# Side-chain changes in a minibinder against a Streptomyces DUF3846 protein

The target is a DUF3846 domain-containing protein from Streptomyces.

Target sequence: MSIAMLRAVRVTPDGACRTLMVPQQEGPQRAALRDAVGGEPEHAHYGRIGGDAVCAVVHETGRLDGLPPNWLATAFIAQVRGGPLRYCLYGPVVLFGYDARPGRLTDLGDEDDAVLKTSPSDGAPTALHTRQRTTRFPPPGAPHARPEPHPRKT

Starting binder sequence: MSIDKRELAKMRKFVKTLLKSPDFIEEVEEAAKKDPGDFMEYLIKILKKYVGKGSDNYQYVLSMALILIQILNEASR

Computed backbone of the complex, before any changes:
């Protein structure tokens, strides 16, 4: 009997995306996922109209345990479902495809894999990422010199 | 819907242009100070504002949000 593996992508909060080969057999799969997310795995399924569904596996209590937000995984899932999430994914996230009939994990689709692993070229302003890295708590919400801008077409 | 490489390159160029705008950076930074659970909602709203025409294509805006975060993560390395 050959060892059946699923091809997933593990996204860490720093934005690194790495292929993760995960056993299809339930016991070894759970153990691999537990290791990959750093705790008990929790599955979330996201449908995509006209395309393949996606399953995200996260640490079950990652938010409460203080794991950092995973912005890249959160943005990817928002793209999958066609709308913003009203929550954030926290900590390492393992992404699979999902076949709702029969309710089974699959390899992450090749297009999704490629989108996640696309390495943007350099040149981004450093000021924004520096502030994003240091912001850990809700800010005071102070207004700035540029309040909500007036529409230019008036 | 598949994303061709030429369209992806146009989106990346546009995002890089936005990152040169002090107003855009300030709006993103203010969104990042709020509850992490709300960040994507605010980011999409900001991007729709700067995209203007074509912003009713939610998939396009969501792809731009993904590209923005990829660029920001890479720049922080």
């Amino acid at each position: 009997m050959s060892i059946a593996m699923l091809r997933a992508v593990r996204v860490t909060p720093d934005g690194a995306c790495r292929t993760l080969m995960v056993p299809q057999q339930e016991g070894p799969q759970r153990a691999a996922l537990r290791d990959a997310v750093g705790g008990e795995p929790e599955h979330a399924h996201y449908g995509r109209i006209g395309g393949d569904a996606v399953c995200a596996v996260v640490h079950e209590t990652g938010r409460l345990d203080g794991l950092p937000p995973n912005w890249l995984a959160t943005a990817f899932i928002a793209q999958v479902r066609g709308g913003p999430l009203r929550y954030c994914l926290y900590g390492p996230v393992v992404l699979f495809g999902y076949d709702a009939r029969p309710g089974r994990l699959t390899d992450l689709g090749d297009e999704d894999d490629a989108v996640l692993k696309t390495s943007p070229s350099d040149g981004a302003p450093t000021a924004l990422h520096t502030r994003q890295r240091t912001t850990r708590f809700p800010p005071p919400g102070a207004p700035h010199a540029r309040p909500e801008p007036h529409p230019r077409k008036t | 819907m598949s994303i061709d490489k030429r369209e992806l390159a146009k989106m990346r160029k546009f995002v890089k242009t936005l990152l040169k705008s002090p107003d855009f950076i300030e709006e993103v930074e203010e969104a990042a100070k709020k509850d992490p659970g709300d960040f994507m909602e605010y980011l999409i709203k900001i991007l729709k504002k700067y995209v203007g025409k074509g912003s009713d294509n939610y998939q396009y805006v969501l792809s731009m949000a993904l590209i923005l975060i990829q660029i920001l993560n890479e720049a922080s390395r």

All structures and effects on binding described here are computed predictions, not measurements.

## Design 1: E27I/Q70W

E27I/Q70W ranks far worse than the starting binder, which remains the baseline, the best design so far. Binder Q70, in helix 4, lies against target L72 and P120 and hydrogen-bonds to the V115 backbone, while binder E27 has no stable contact. The altered binder cannot be placed reliably, plausibly because tryptophan is too bulky to reproduce glutamine's fit.

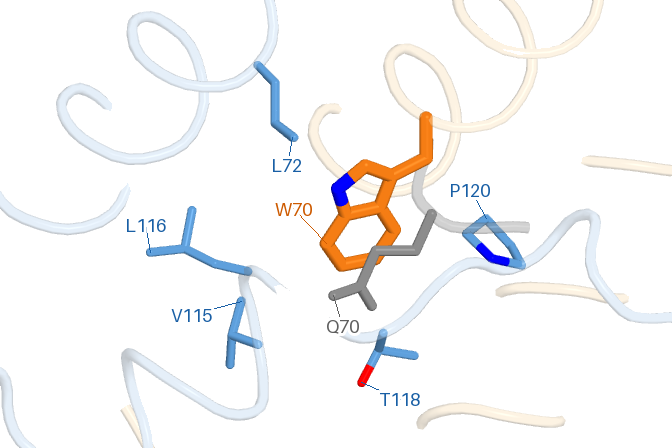
Q70W near target L72, V115 and P120, with the old side chain gray, the new one orange and target residues blue. Dashes in these pictures mark polar contacts in a single prediction; the text goes by what most predictions agree on, which may be fewer bonds.

## Design 2: P36M/R77Y

With P36M/R77Y, the binder ranks far worse. Its P36, in helix 3, originally rests on target W71 and C88, while its terminal R77 only grazes target D14, G15 and A16. No dependable complex emerges after the changes. Losing proline's compact ring beside tryptophan is the likelier cause, though neither change is tested alone.

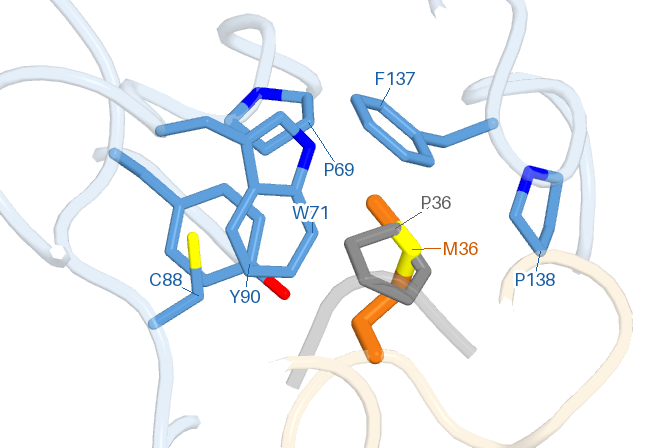
P36M beside target W71, C88 and Y90.

## Design 3: L19R/A75V

L19R/A75V ranks about level with the baseline and is not kept. Both positions are peripheral: binder residue 19, in helix 1, brushes target T134 instead of L128, and binder residue 75, in helix 4, brushes target R133 instead of H129. Trading such faint contacts seems to matter little.

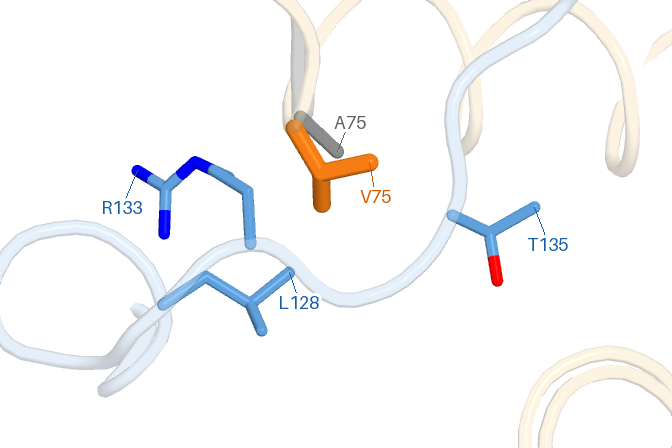
A75V near target R133, with the old binder overlaid on the new pose.

## Design 4: K20I/M40D

The pair K20I/M40D ranks far worse. Binder K20 has no lasting contact, but M40, in helix 3, sits against target T74 and A75. The new design finds no reliable placement, probably because aspartate brings a charge into a largely nonpolar patch, where shedding water is costly.

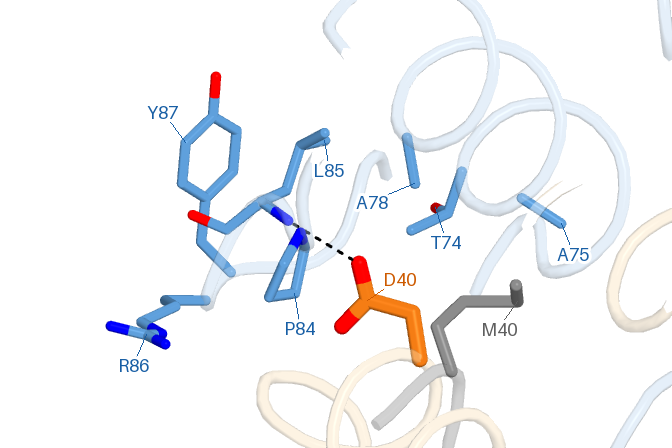
M40D near target T74, A75 and P84.

## Design 5: E30Y/M40L

E30Y/M40L ranks worse. Binder position 30, in helix 2, makes no steady contact either way. Leucine at 40 still meets target T74 and A75, but the binder shifts and its E41 leaves target P84. Branched leucine may fit here less well than flexible methionine, although both are hydrophobic.

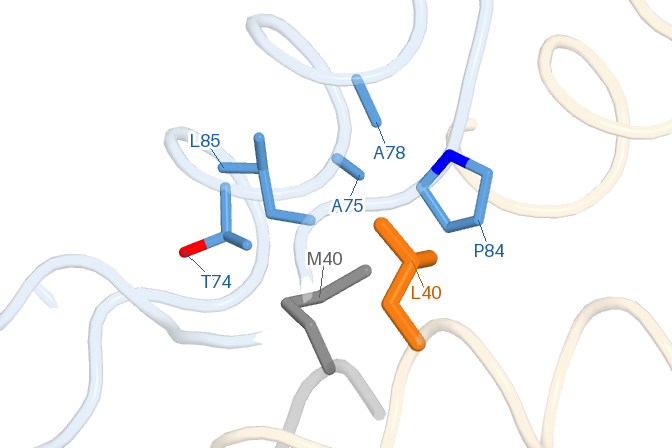
M40L beside target T74, A75 and P84.

## Design 6: E27Y/G37L

The design carrying E27Y/G37L ranks worse. Binder position 27 still has no stable partner. In helix 3, G37 forms a backbone-to-backbone hydrogen bond with target Y87, whereas leucine merely leans on that residue. Giving up a polar bond without gaining another may explain the decline.

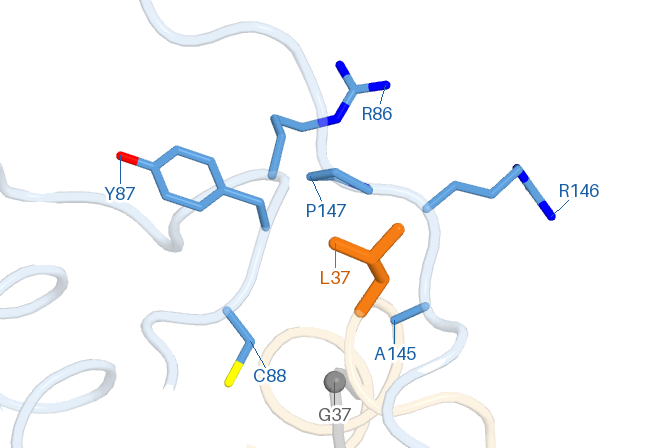
G37L next to target R86, Y87 and C88.

## Design 7: E26D/E27N

E26D/E27N leaves the ranking essentially unchanged. In binder helix 2, D26 forms a salt bridge to target R131 that the longer glutamate lacked, while N27 finds no partner. The bridge brings no evident benefit, perhaps because water competes for both charges, and the baseline stays.

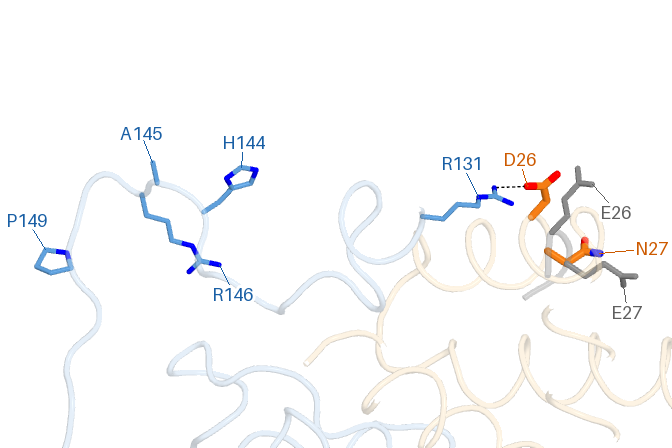
E26D/E27N with target R131.

## Design 8: L62H/L72M

L62H/L72M, both in binder helix 4, ranks worse. L62 contacts target A78, Q79 and G82; histidine exchanges A78 for G83. Binder M72 reaches target T135 and F137, but several contacts disappear, including binder I44 with target P84 and binder Q59's hydrogen bond to target Q79. The rigid histidine ring may unsettle its neighbors.

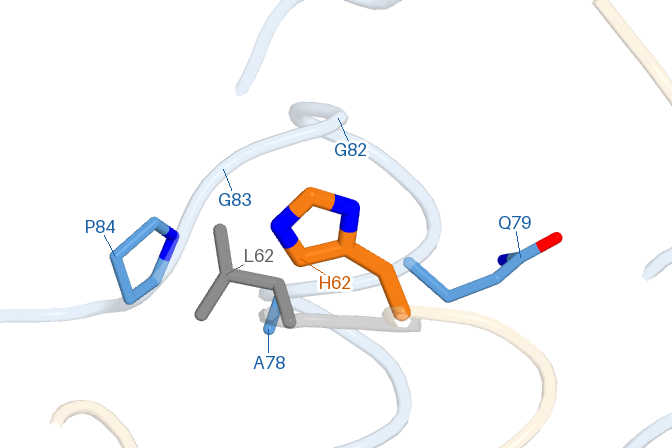
L62H among target A78, Q79, G82 and G83.

## Design 9: R12M/L72T

R12M/L72T ranks about the same and is set aside. Although the pose shifts, methionine in binder helix 1 retains arginine's contact with target P120, suggesting that this contact needs no charge. Binder T72 meets target F137, whereas leucine only skimmed H129 and Q132.

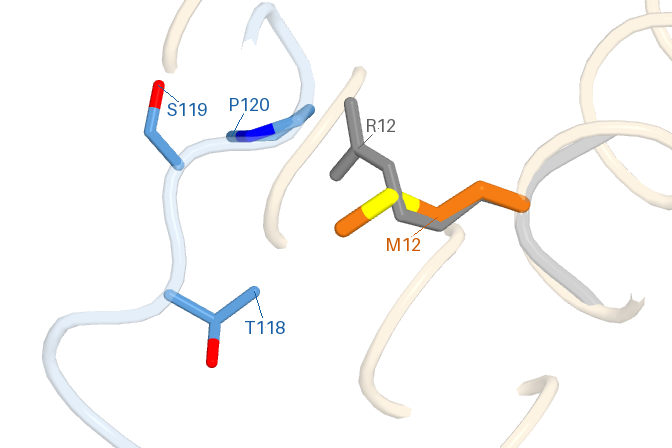
R12M near target P120, with the old binder superimposed on the new pose.

## Design 10: R12K/K49E

The ranking holds steady with R12K/K49E, so the baseline stands. The binder shifts again, yet its K12 still lies against target P120, consistent with the carbon chain doing the work. The charge reversal at binder position 49, in helix 3, involves no lasting target contact.

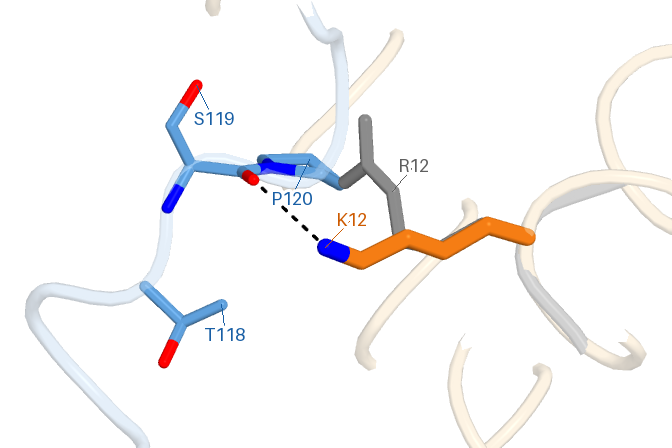
R12K near target P120, with the old binder overlaid on the new pose.

## Design 11: Q59E/L66V

Q59E/L66V roughly ties with the baseline and is not adopted. Binder loop residue 59 loses its hydrogen bond to the target Q79 backbone. In helix 4, the smaller V66 touches target A75 and Q79 instead of L72, A75 and F76, while binder F39 and I69 pick up target F137. Gains and losses may cancel.

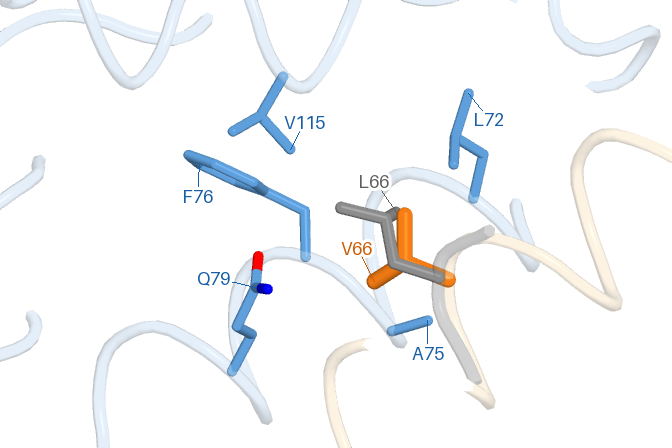
L66V facing target L72, A75, F76 and Q79.

## Design 12: E74Q/A75D

E74Q/A75D ranks neither better nor worse and is dropped. Near the end of binder helix 4, position 74 loosens its contact with target P120, while position 75 goes from grazing target H129 to resting against it. This end appears to tolerate moving a negative charge along by one residue.

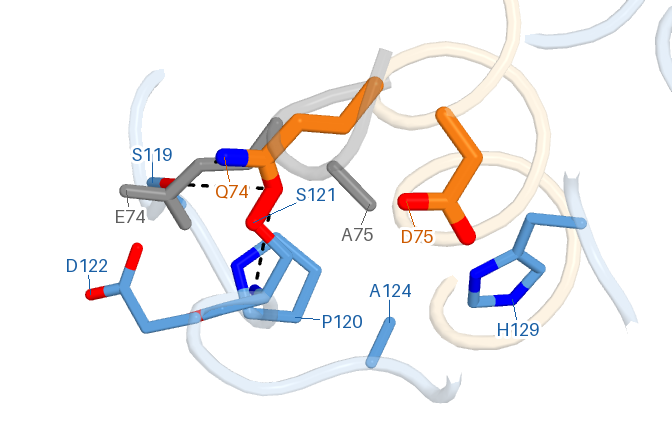
E74Q/A75D near target P120 and H129.

## Design 13: E30L/A32E

After E30L/A32E, both in helix 2, the binder ranks worse. Position 30 still lacks a stable contact, and E32 skims target T135, R136 and F137 where alanine skimmed only T135. These contacts do not explain the decline.

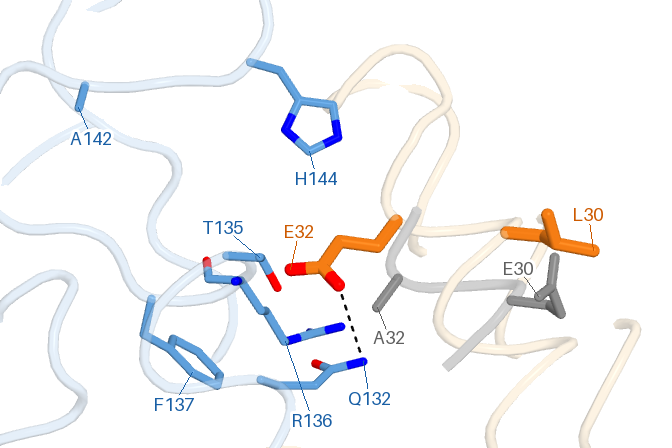
E30L/A32E with target T135, R136 and F137.

## Design 14: E30D/S63G

E30D/S63G ranks on a par with the baseline, which remains the starting binder. D30 has no steady partner, and position 63, in helix 4, only brushes target Q79 as either serine or glycine. The serine hydroxyl seems to contribute little in this setting.

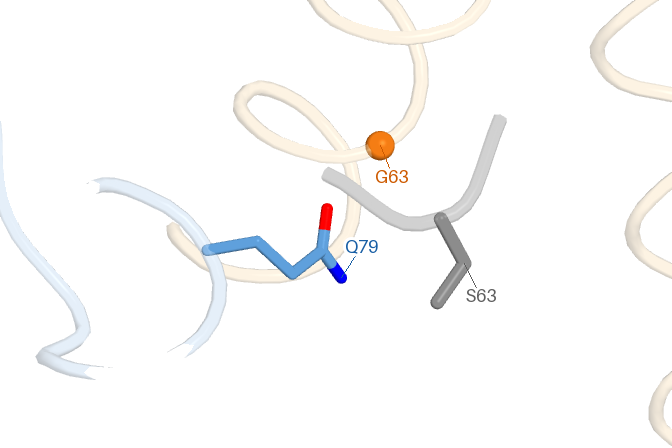
S63G beside target Q79.

## Design 15: A32M/G37D

A32M/G37D ranks better and becomes the baseline. Binder D37 gives up glycine's backbone bond to target Y87 but still lies against that residue. It also forms a salt bridge with target R63 and hydrogen bonds to Y90 and the C88 backbone, polar compensation that leucine could not supply in design 6. Binder M32 settles against target F137, a favorable pairing of methionine with an aromatic ring. Either change, or both, could account for the gain.

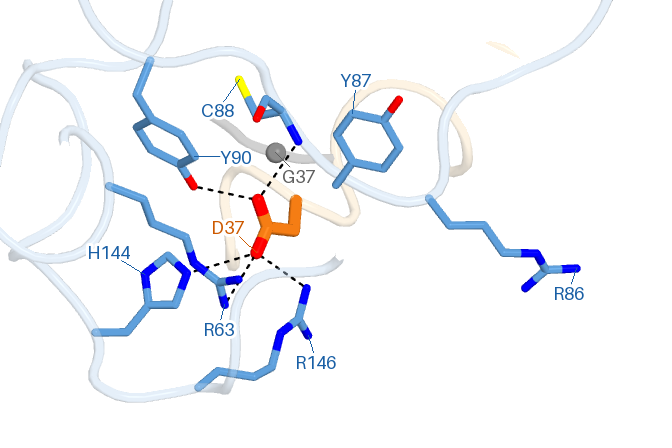
G37D among target R63, Y87, C88 and Y90.

## Design 16: L8R/L66V

Adding L8R/L66V gives a design that ranks better, and both changes carry forward. Binder position 8, in helix 1, has no stable contact before or after. V66 keeps target A75 and trades F76 for Q79, while binder Q70 gains a hydrogen bond to the target L116 backbone. Binder I25 and N73 also reach target R131 and D14, respectively. Valine may let helix 4 settle differently, but it brought no net gain in design 11, so it cannot take sole credit.

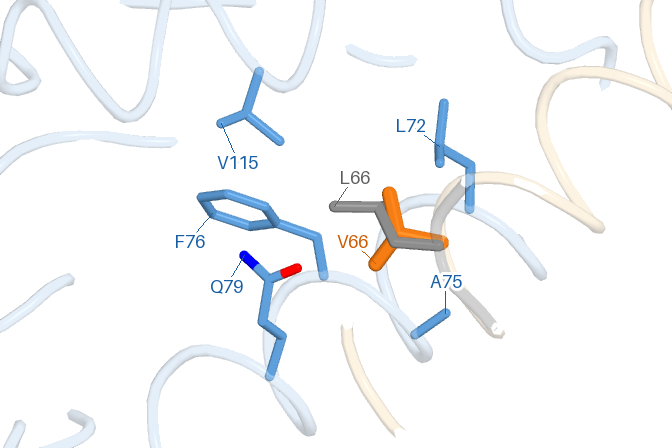
L66V near target A75, F76 and Q79.

## Design 17: M1S/L62E

M1S/L62E ranks better and is kept. The binder's first residue loses a faint contact with target E111. Binder E62 preserves leucine's contacts with target A78, Q79, G82 and G83 and adds a hydrogen bond to the G83 backbone. Its flexible carbon stem and polar tip may suit this spot better than histidine's ring, even though binder P36 and Y58 lose some contacts.

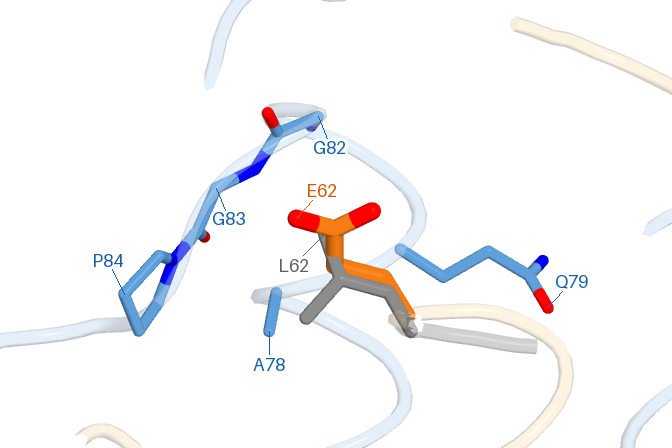
L62E beside target A78, Q79, G82 and G83.

## The final binder and what the target wants

The best design carries M1S/L8R/A32M/G37D/L62E/V66 in place of the starting residues, with V66 arising from L66V. It ranks far better than the start, and its interface is confidently predicted.

Final binder sequence: SSIDKRERAKMRKFVKTLLKSPDFIEEVEEAMKKDPDDFMEYLIKILKKYVGKGSDNYQYVESMAVILIQILNEASR

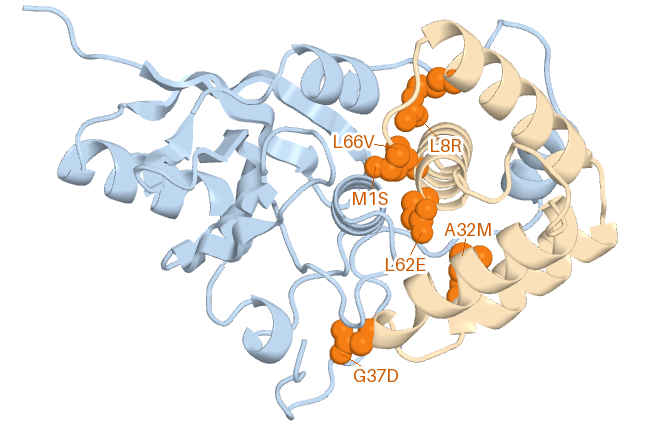
The final complex, with the target pale blue, the binder pale orange and side chains that differ from the start as orange spheres.

The predictions favor an interface carried by binder helices 3 and 4. Nonpolar P36, F39, M40, V66 and I69 cover the target helix around W71 and A75, while binder Q70 bonds to the target backbone at V115 and L116.

Around that core, they favor acidic side chains with specific partners: aspartate at binder position 37 for target R63, C88 and Y90, and glutamate at 62 for the target G83 backbone. Methionine at 32 suits target F137, and binder R8 reaches target Q79 and V115 in the final model. Because the changes came in pairs, these individual preferences are inferences.

Binder positions 12, 74 and 75 appear tolerant. The predictions argue against a bulky aromatic at 70, replacing P36, aspartate or leucine at 40, leucine at 37 and histidine at 62.